Interviewer: What is the target, and where does the binder sit?

Designer: It is a hemerythrin HHE cation-binding protein from Gammaproteobacteria. A 72-residue minibinder lies against a mostly helical patch, rich in methionine and bordered by polar side chains. All structures and binding effects here are computed, so however believable they seem, none is a measurement.

Interviewer: The target sequence is: MTTILDFMTEKHRACDDAFAAAEEAVSLNEWQTATEQWRLFSDELKSHLEMEELVLFPRFEEATGNSNGPTNMMRMEHQQMLALSHQIESALSAEQDEEFLGLSETLMVLMQQHNMKEEQVLYPMADQSIPQAGETIEAMNKI

The starting binder is: RFRFRFFFPEDSSLYRYIELLVEADERGDGDDRELRRVYERGYDDLPPDERRIIELFLELFFGRDFRRFRRR

Predicted structure:
Amino acid sequence: MTTILDFMTEKHRACDDAFAAAEEAVSLNEWQTATEQWRLFSDELKSHLEMEELVLFPRFEEATGNSNGPTNMMRMEHQQMLALSHQIESALSAEQDEEFLGLSETLMVLMQQHNMKEEQVLYPMADQSIPQAGETIEAMNKI
Amino acid sequence: RFRFRFFFPEDSSLYRYIELLVEADERGDGDDRELRRVYERGYDDLPPDERRIIELFLELFFGRDFRRFRRR
């Protein structure tokens, strides 16, 4: 891993892949597969958000002197994503395909807008602002 | 209070536009009329992909969606 942008973008794609696999399984009424793929998505998402909130965002805030700007917005969006994820889990457990797919469409849009802000602005700024990105990446990997 | 002196590896015109927006926000001291004026003057001169980056930057750093001034 060479940059914060490259490292974190790869994690976004891993989340996207598992999410899409869960959606496809639901559309085919393959509920065991959907549950397995959703668990992979949920675990990957949680890991990714913890890397950001415990390591990346605090270091970004220290390096830039900004503690209530962009990282606060991202933390708020994380809570929205988690709340939607819990609703989707209920639909998944009840095998309610229309409810699952409606909620998952909402989460997909939220994640896409969220990830775009991080990938196009926040992560490049983190790479330019935080000294020795490799040490920050190593710290995130230890979460 | 923001440290907006960031070096983008790309286009210096985008970096310069961001600097103008940051300076206008600071001069406004809570009044966004100058910020809106600077935004509107430079926006149409940006390639479409740079417009998206500016919109994302403004949302992240100012908590504002200036797209409403271009779409409504």
């Amino acid at each position: 891993m060479t940059t914060i942008l490259d490292f974190m973008t790869e994690k976004h794609r891993a989340c996207d892949d598992a999410f899409a696999a869960a959606e496809e399984a639901v559309s085919l009424n393959e509920w065991q597969t959907a549950t397995e793929q959703w668990r992979l998505f949920s675990d990957e998402l949680k890991s990714h958000l913890e890397m950001e909130e415990l390591v990346l965002f605090p270091r970004f805030e220290e390096a830039t002197g900004n503690s209530n700007g962009p990282t606060n917005m991202m933390r708020m969006e994380h809570q929205q994503m988690l709340a939607l994820s819990h609703q989707i889990e209920s639909a998944l457990s009840a095998e309610q395909d229309e409810e699952f797919l409606g909620l998952s469409e909402t989460l997909m849009v939220l994640m896409q807008q969220h990830n775009m802000k991080e990938e196009q602005v926040l992560y490049p700024m983190a790479d330019q602002s935080i000294p020795q990105a490799g040490e920050t990446i190593e710290a995130m990997n230890k979460i | 209070r923001f440290r907006f002196r960031f070096f983008f590896p790309e286009d210096s015109s985008l970096y310069r536009y961001i600097e103008l927006l940051v300076e206008a926000d600071e001069r406004g001291d809570g009044d966004d009329r100058e910020l809106r004026r600077v935004y509107e003057r430079g926006y149409d001169d940006l390639p479409p992909d740079e417009r998206r980056i500016i919109e994302l930057f403004l949302e992240l750093f100012f908590g504002r969606d200036f797209r409403r001034f271009r779409r409504r």

How do they meet?

Designer: Mainly through the binder's third helix. Its L60 nestles among target P70, M74, K117 and V121, while its F61 covers P70 and M125. Binder L56 lies along target M116, K117 and Q120, R52 meets M116, and E59 forms a salt bridge with K117. In the binder's opening loop, F6 touches target M125 and F7 makes a backbone hydrogen bond to Q128.

Interviewer: Taking that as the incumbent, what does F2Y+F6E+F7W+L60Y do?

Designer: It is predicted to bind worse. No reliable placement emerges, so the new contacts are unknown. A charge replacing F6 beside target M125, or a ring replacing L60, may fit poorly, but the four mutations cannot be separated.

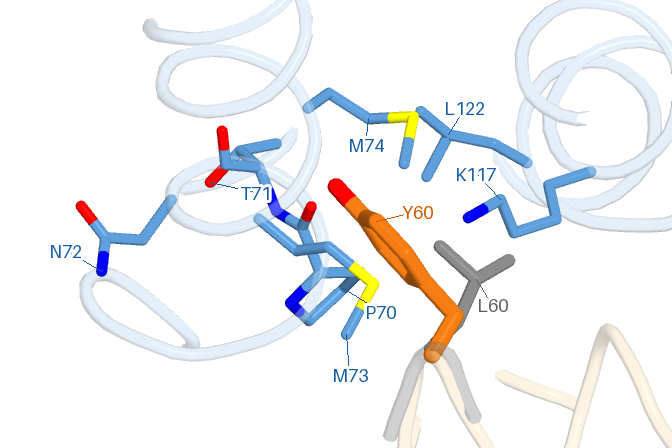
L60Y laid onto the earlier pose, with the old side chain gray, the new one orange, and target residues including P70, M74 and K117 blue. Only one of the repeated predictions is pictured each time, with dashes for its possible hydrogen bonds; some don't hold up in repeat predictions, and the text doesn't count them.

Interviewer: And R1V+F2T+F6D+L60K?

Designer: This design underperforms badly in silico, also without a dependable pose. Binder F6 and L60 both trade hydrophobic side chains for charged ones, which are probably costly to bury against target M125 and M74.

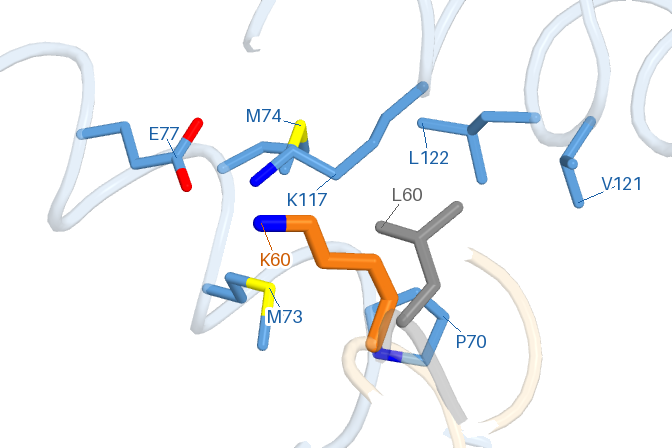
L60K laid onto the earlier pose, near target M74, E77, K117 and V121.

Interviewer: What about F4Y+F7P?

Designer: It is predicted to bind better and becomes the incumbent. Binder F4 has no steady partner, whereas Y4 rests against target T64 and M125 and hydrogen-bonds to N66. Tyrosine's ring and hydroxyl plausibly suit this boundary between oily and polar surface. Binder P7 exchanges the bond to target Q128 for contact with P124 and M125, and binder R3 gains a backbone hydrogen bond with target T64. Either mutation could be responsible.

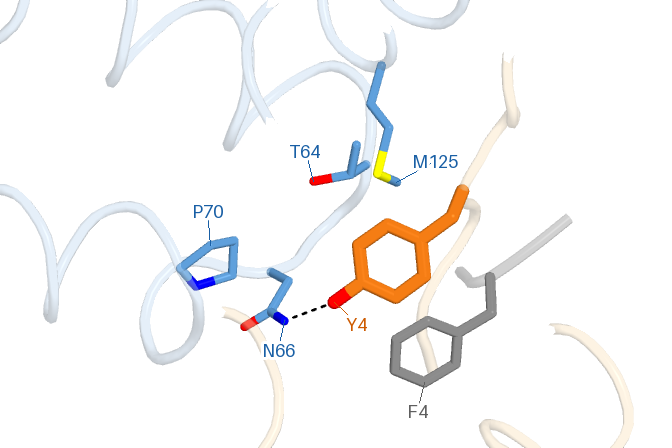
F4Y with target T64, N66, P70 and M125.

Interviewer: How does L60G fare?

Designer: Predicted binding is far worse. Binder L60 fills the space among target P70, M74, V121 and L122. Glycine has no side chain to put there, which may be why the binder finds no clear position.

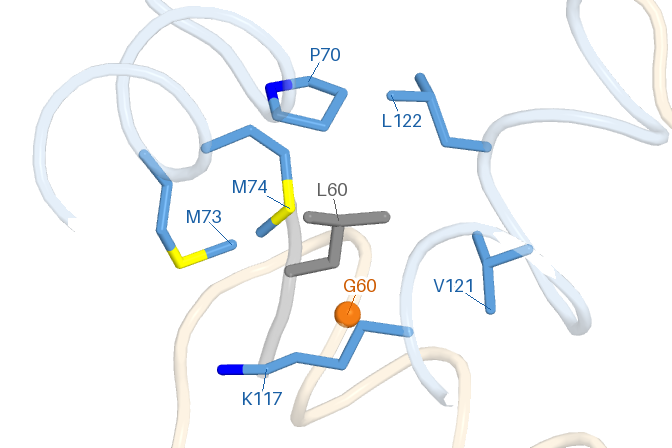
L60G beside target P70, M74, V121 and L122.

Interviewer: What comes of F2L+Y4L+F6Y+I53V?

Designer: It underperforms the incumbent in silico. Binder L4 still touches target T64 and M125 but lacks the hydrogen bond to N66, and binder R3 loses its backbone bond. Those losses may explain the result. Meanwhile, binder residue 2 moves from target N66 to A63, Y6 stays on M125, and V53 remains marginal.

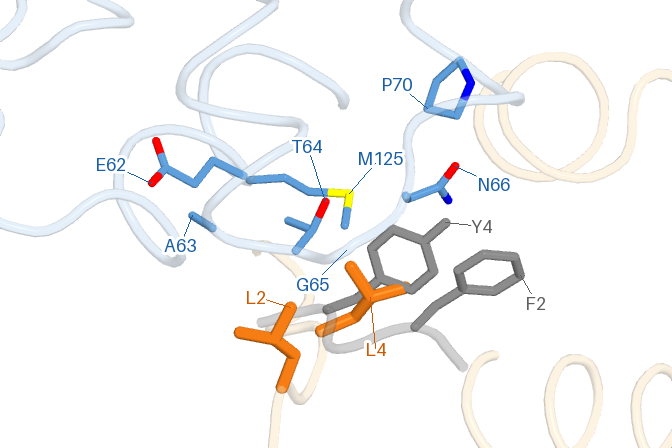
Y4L and F2L near target A63, T64, N66 and M125.

Interviewer: And R3N alone?

Designer: It outperforms the incumbent in silico and is carried forward. Binder N3 keeps the backbone bond with target T64, settles against that residue, and adds a hydrogen bond to the backbone of A63. A short amide seems well suited to reaching this main chain.

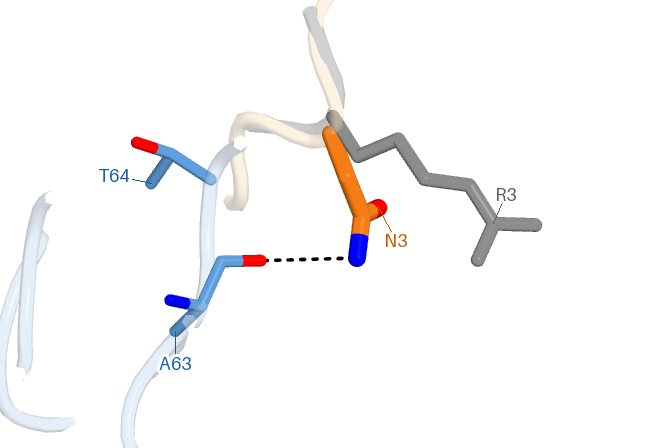
R3N with target A63 and T64.

Interviewer: What happens with L60F?

Designer: It is predicted to bind much worse. Leucine's contacts with target P70, M74, K117, V121 and L122 give way to an uncertain pose. Phenylalanine is also hydrophobic, so shape probably matters: a broad, flat ring may not fit where a branched chain does.

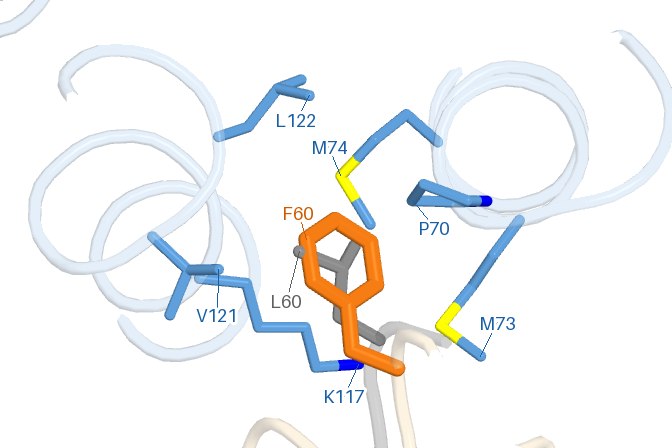
L60F among target P70, M74, K117, V121 and L122.

Interviewer: How about R52I+L56E?

Designer: The pair underperforms heavily in silico. Binder I52 only grazes target M116, where arginine makes fuller contact. E56 keeps target M116 and K117 but loses Q120. A carboxylate against methionine is a plausible penalty, though this design isolates neither mutation.

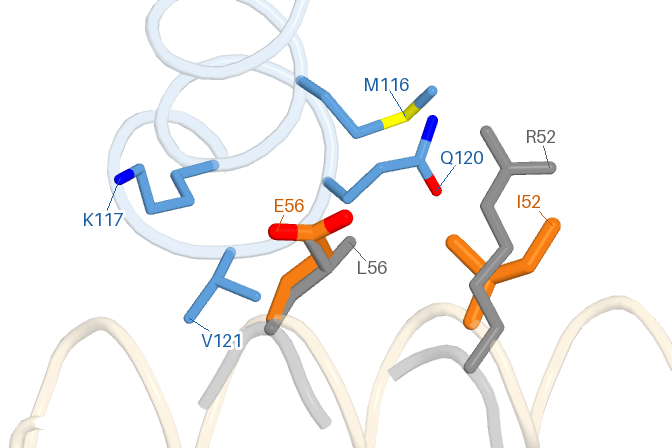
L56E and R52I near target M116, K117 and Q120.

Interviewer: What does F2M+F61N give?

Designer: Far worse predicted binding, with no trustworthy pose. In the incumbent, F2 lies on target G65 and N66, and F61 spans target P70 and M125. Small, polar asparagine would cover that latter pair poorly, although losing the F2 ring may also contribute.

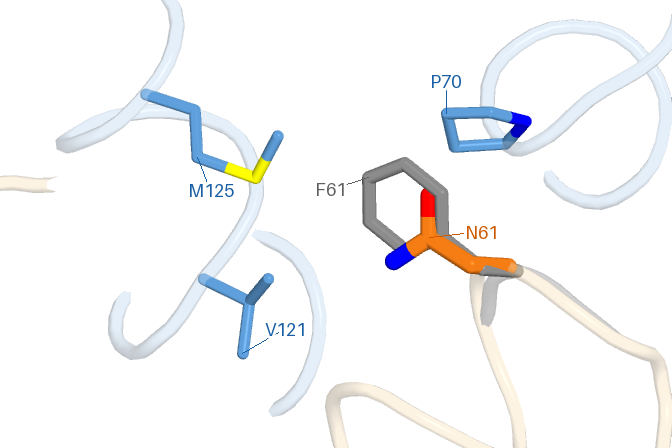
F61N with target P70, V121 and M125.

Interviewer: And E59Y?

Designer: This design is predicted to bind far worse. Binder Y59 still touches target K117 but cannot form glutamate's salt bridge. The mutation also removes a negative charge near target E77, so the attraction apparently matters more than that repulsion.

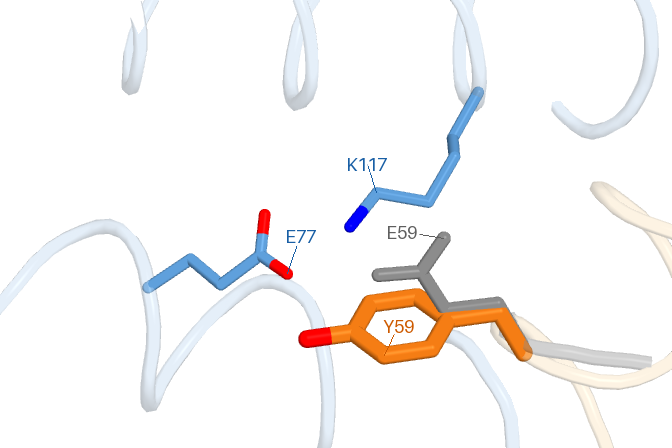
E59Y beside target E77 and K117.

Interviewer: Where does L60A land?

Designer: It underperforms in silico. Binder A60 retains target K117 but no longer reaches P70, M74, V121 or L122, while binder F61 picks up V121. The setback is milder than with glycine, perhaps because alanine supports the helix even while leaving the pocket underfilled.

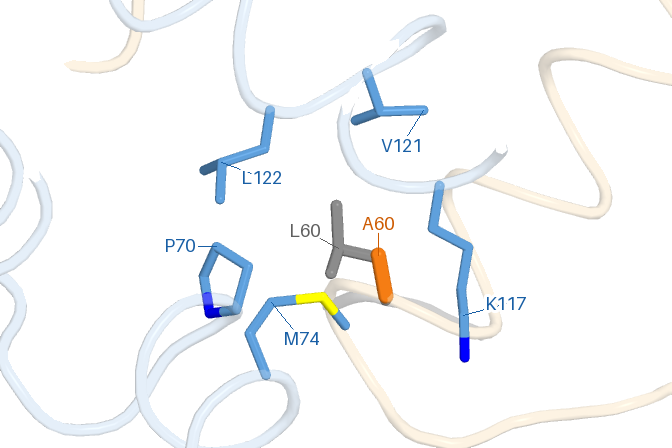
L60A with target P70, M74, K117, V121 and L122.

Interviewer: What is the effect of F8W?

Designer: It is predicted to bind better, and W8 joins the incumbent. Binder F8 has no consistent contact, and tryptophan merely brushes target Q120. The contacts do little to explain the gain.

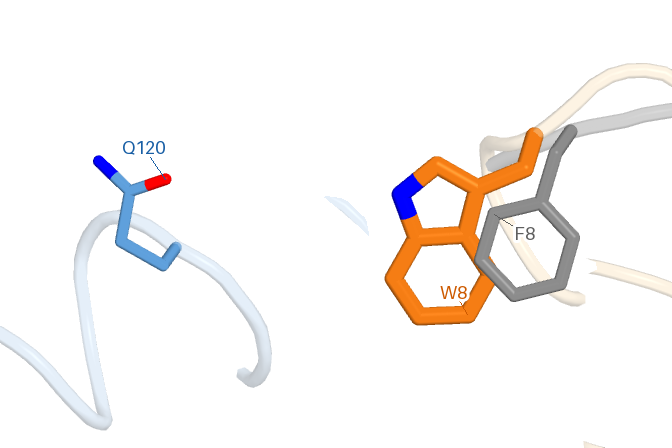
F8W near target Q120.

Interviewer: How does F57M+E59I compare?

Designer: In silico, it underperforms by a wide margin. Binder M57 makes firmer contact with target V121, while I59 touches target M73 and gives up the K117 salt bridge. That echoes E59Y and suggests the lost charge matters, though F57M may share the blame.

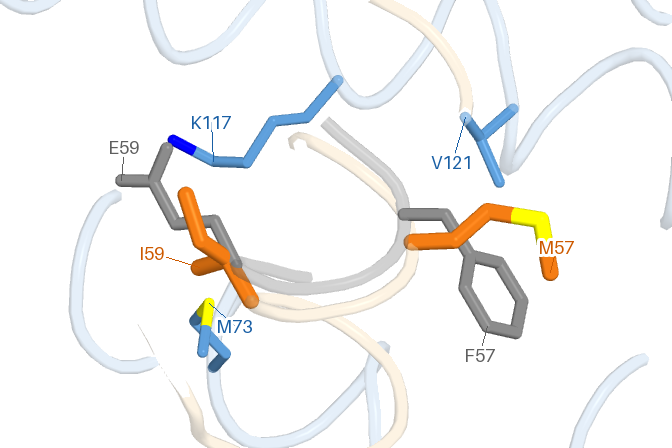
E59I and F57M with target M73, K117 and V121.

Interviewer: And E19M+D29G+R52I+F62Y?

Designer: This combination outperforms in silico, so all four mutations are kept. Binder positions 19, 29 and 62 have no steady target contact before or after, and residue 52 still just skims target M116. Binder E59 loses its closeness to the like-charged target E77, but also its packing against K117. The contacts offer no clear cause. Since R52I is tolerated here, L56E looks the likelier problem in their earlier pairing.

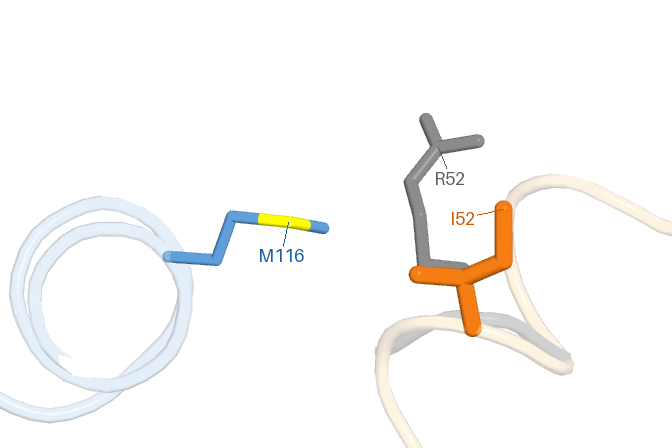
R52I beside target M116.

Interviewer: What about Y4H+R5E+P7V+F61W?

Designer: It is predicted to bind much worse, and the pose shifts. All three mutated loop residues let go: position 4 of target T64, N66 and M125, position 5 of Q128 and S129, and position 7 of P124. Binder F2 and N3 lose contacts too. W61 still covers target P70 and M125, so the loosened loop is the likelier cause, although the larger ring might help drive the shift.

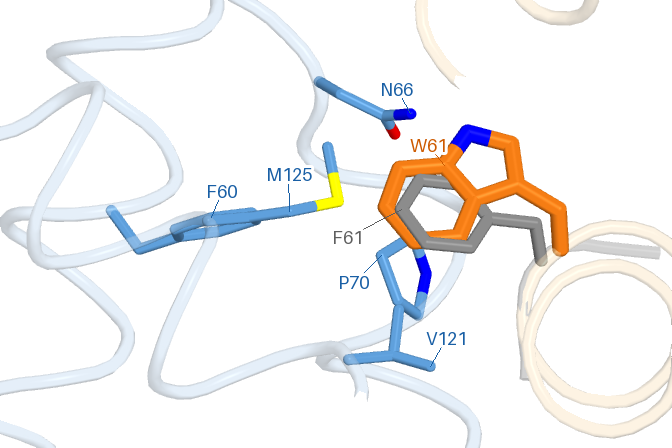
F61W near target N66, P70, V121 and M125.

Interviewer: What does E34A do?

Designer: Predicted binding is essentially unchanged, and the incumbent stays. This position in the binder's second helix makes no lasting target contact as either glutamate or alanine.

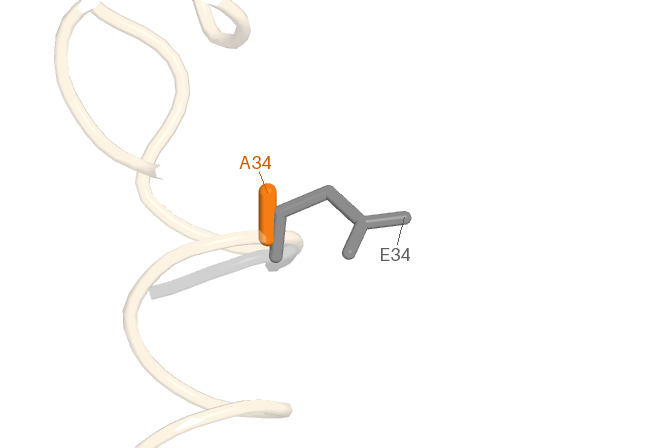
E34A, with no target residue close enough to be drawn.

Interviewer: And L56A?

Designer: It underperforms in silico. Binder A56 keeps target M116 and K117 but loses Q120, and binder L60 loses target L122. New contacts from binder R5, I52 and I53 apparently do not compensate. Leucine's longer side chain probably helps seat the helix.

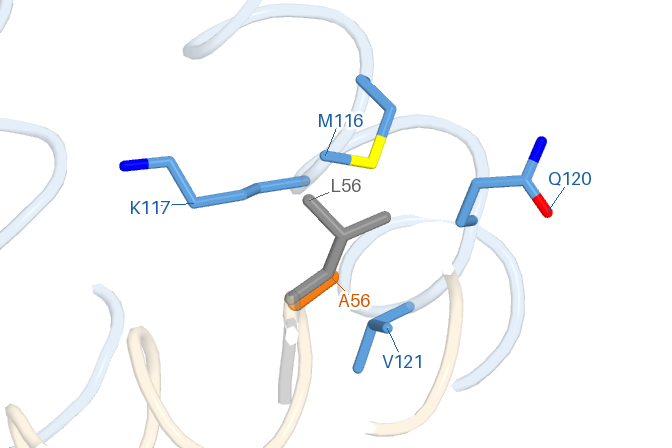
L56A with target M116, K117, Q120 and V121.

Interviewer: How does R5M+P7L turn out?

Designer: The pair is predicted to bind far worse. Binder M5 loses arginine's contacts with target Q128 and S129, and L7 sits on M125 where proline sits on P124. Binder N3 also loses its hydrogen bonds to target A63 and T64. Proline's rigidity may hold the loop in register, and arginine may suit the polar rim, but their effects are not separated.

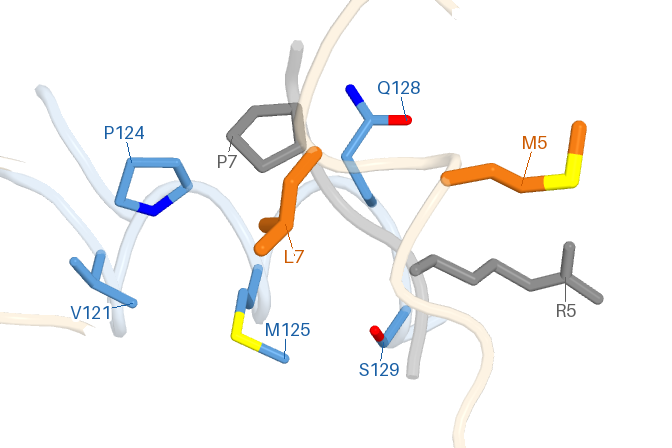
P7L and R5M near target P124, M125, Q128 and S129.

Interviewer: Which design is best overall?

Designer: The one carrying R3N+F4Y+F7P+F8W+E19M+D29G+R52I+F62Y. It is predicted to bind far better than the start, with a confidently modelled interface.

Its sequence is: RFNYRFPWPEDSSLYRYIMLLVEADERGGGDDRELRRVYERGYDDLPPDERIIIELFLELFYGRDFRRFRRR

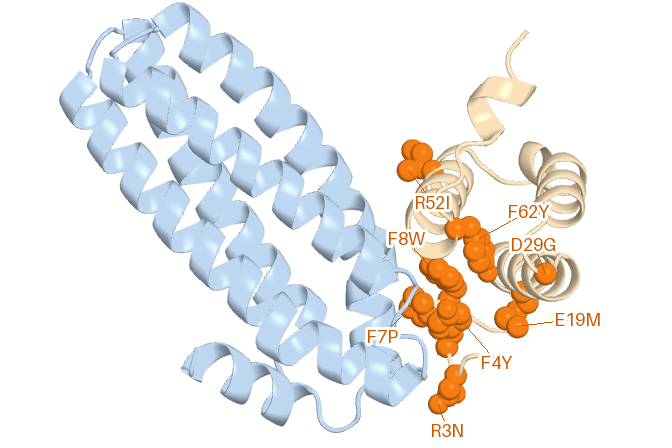
The whole final complex, with the target pale blue, the binder pale orange, and side chains that differ from the start as orange spheres.

Interviewer: So what does this target want from a binder?

Designer: The predictions favor a hydrophobic helix face with a well-anchored loop beside it. On the helix, binder position 60 prefers leucine for the pocket formed by target P70, M74, K117, V121 and L122. Glycine, alanine and phenylalanine each do worse there. Leucine at 56 suits target M116 and Q120, and phenylalanine at 61 covers P70 and M125. Glutamate at 59 is also favored, probably for its attraction to target K117, although it is not among the final design's steady contacts.

In the loop, they favor asparagine at 3 for hydrogen bonds to target A63 and T64, and tyrosine at 4 to link T64, N66 and M125. Binder F2 lies on target G65 and N66, R5 on Q128 and S129, F6 on M125, and P7 on P124. Apart from N3, the evidence for these comes from combined mutations. Tryptophan at 8 helps for unclear reasons.

The predictions argue against shrinking either leucine, putting a ring at 60, placing charged or small polar groups on the hydrophobic patch, removing the charge at 59, and making loop changes that break the hydrogen bonds to target A63, T64 and N66.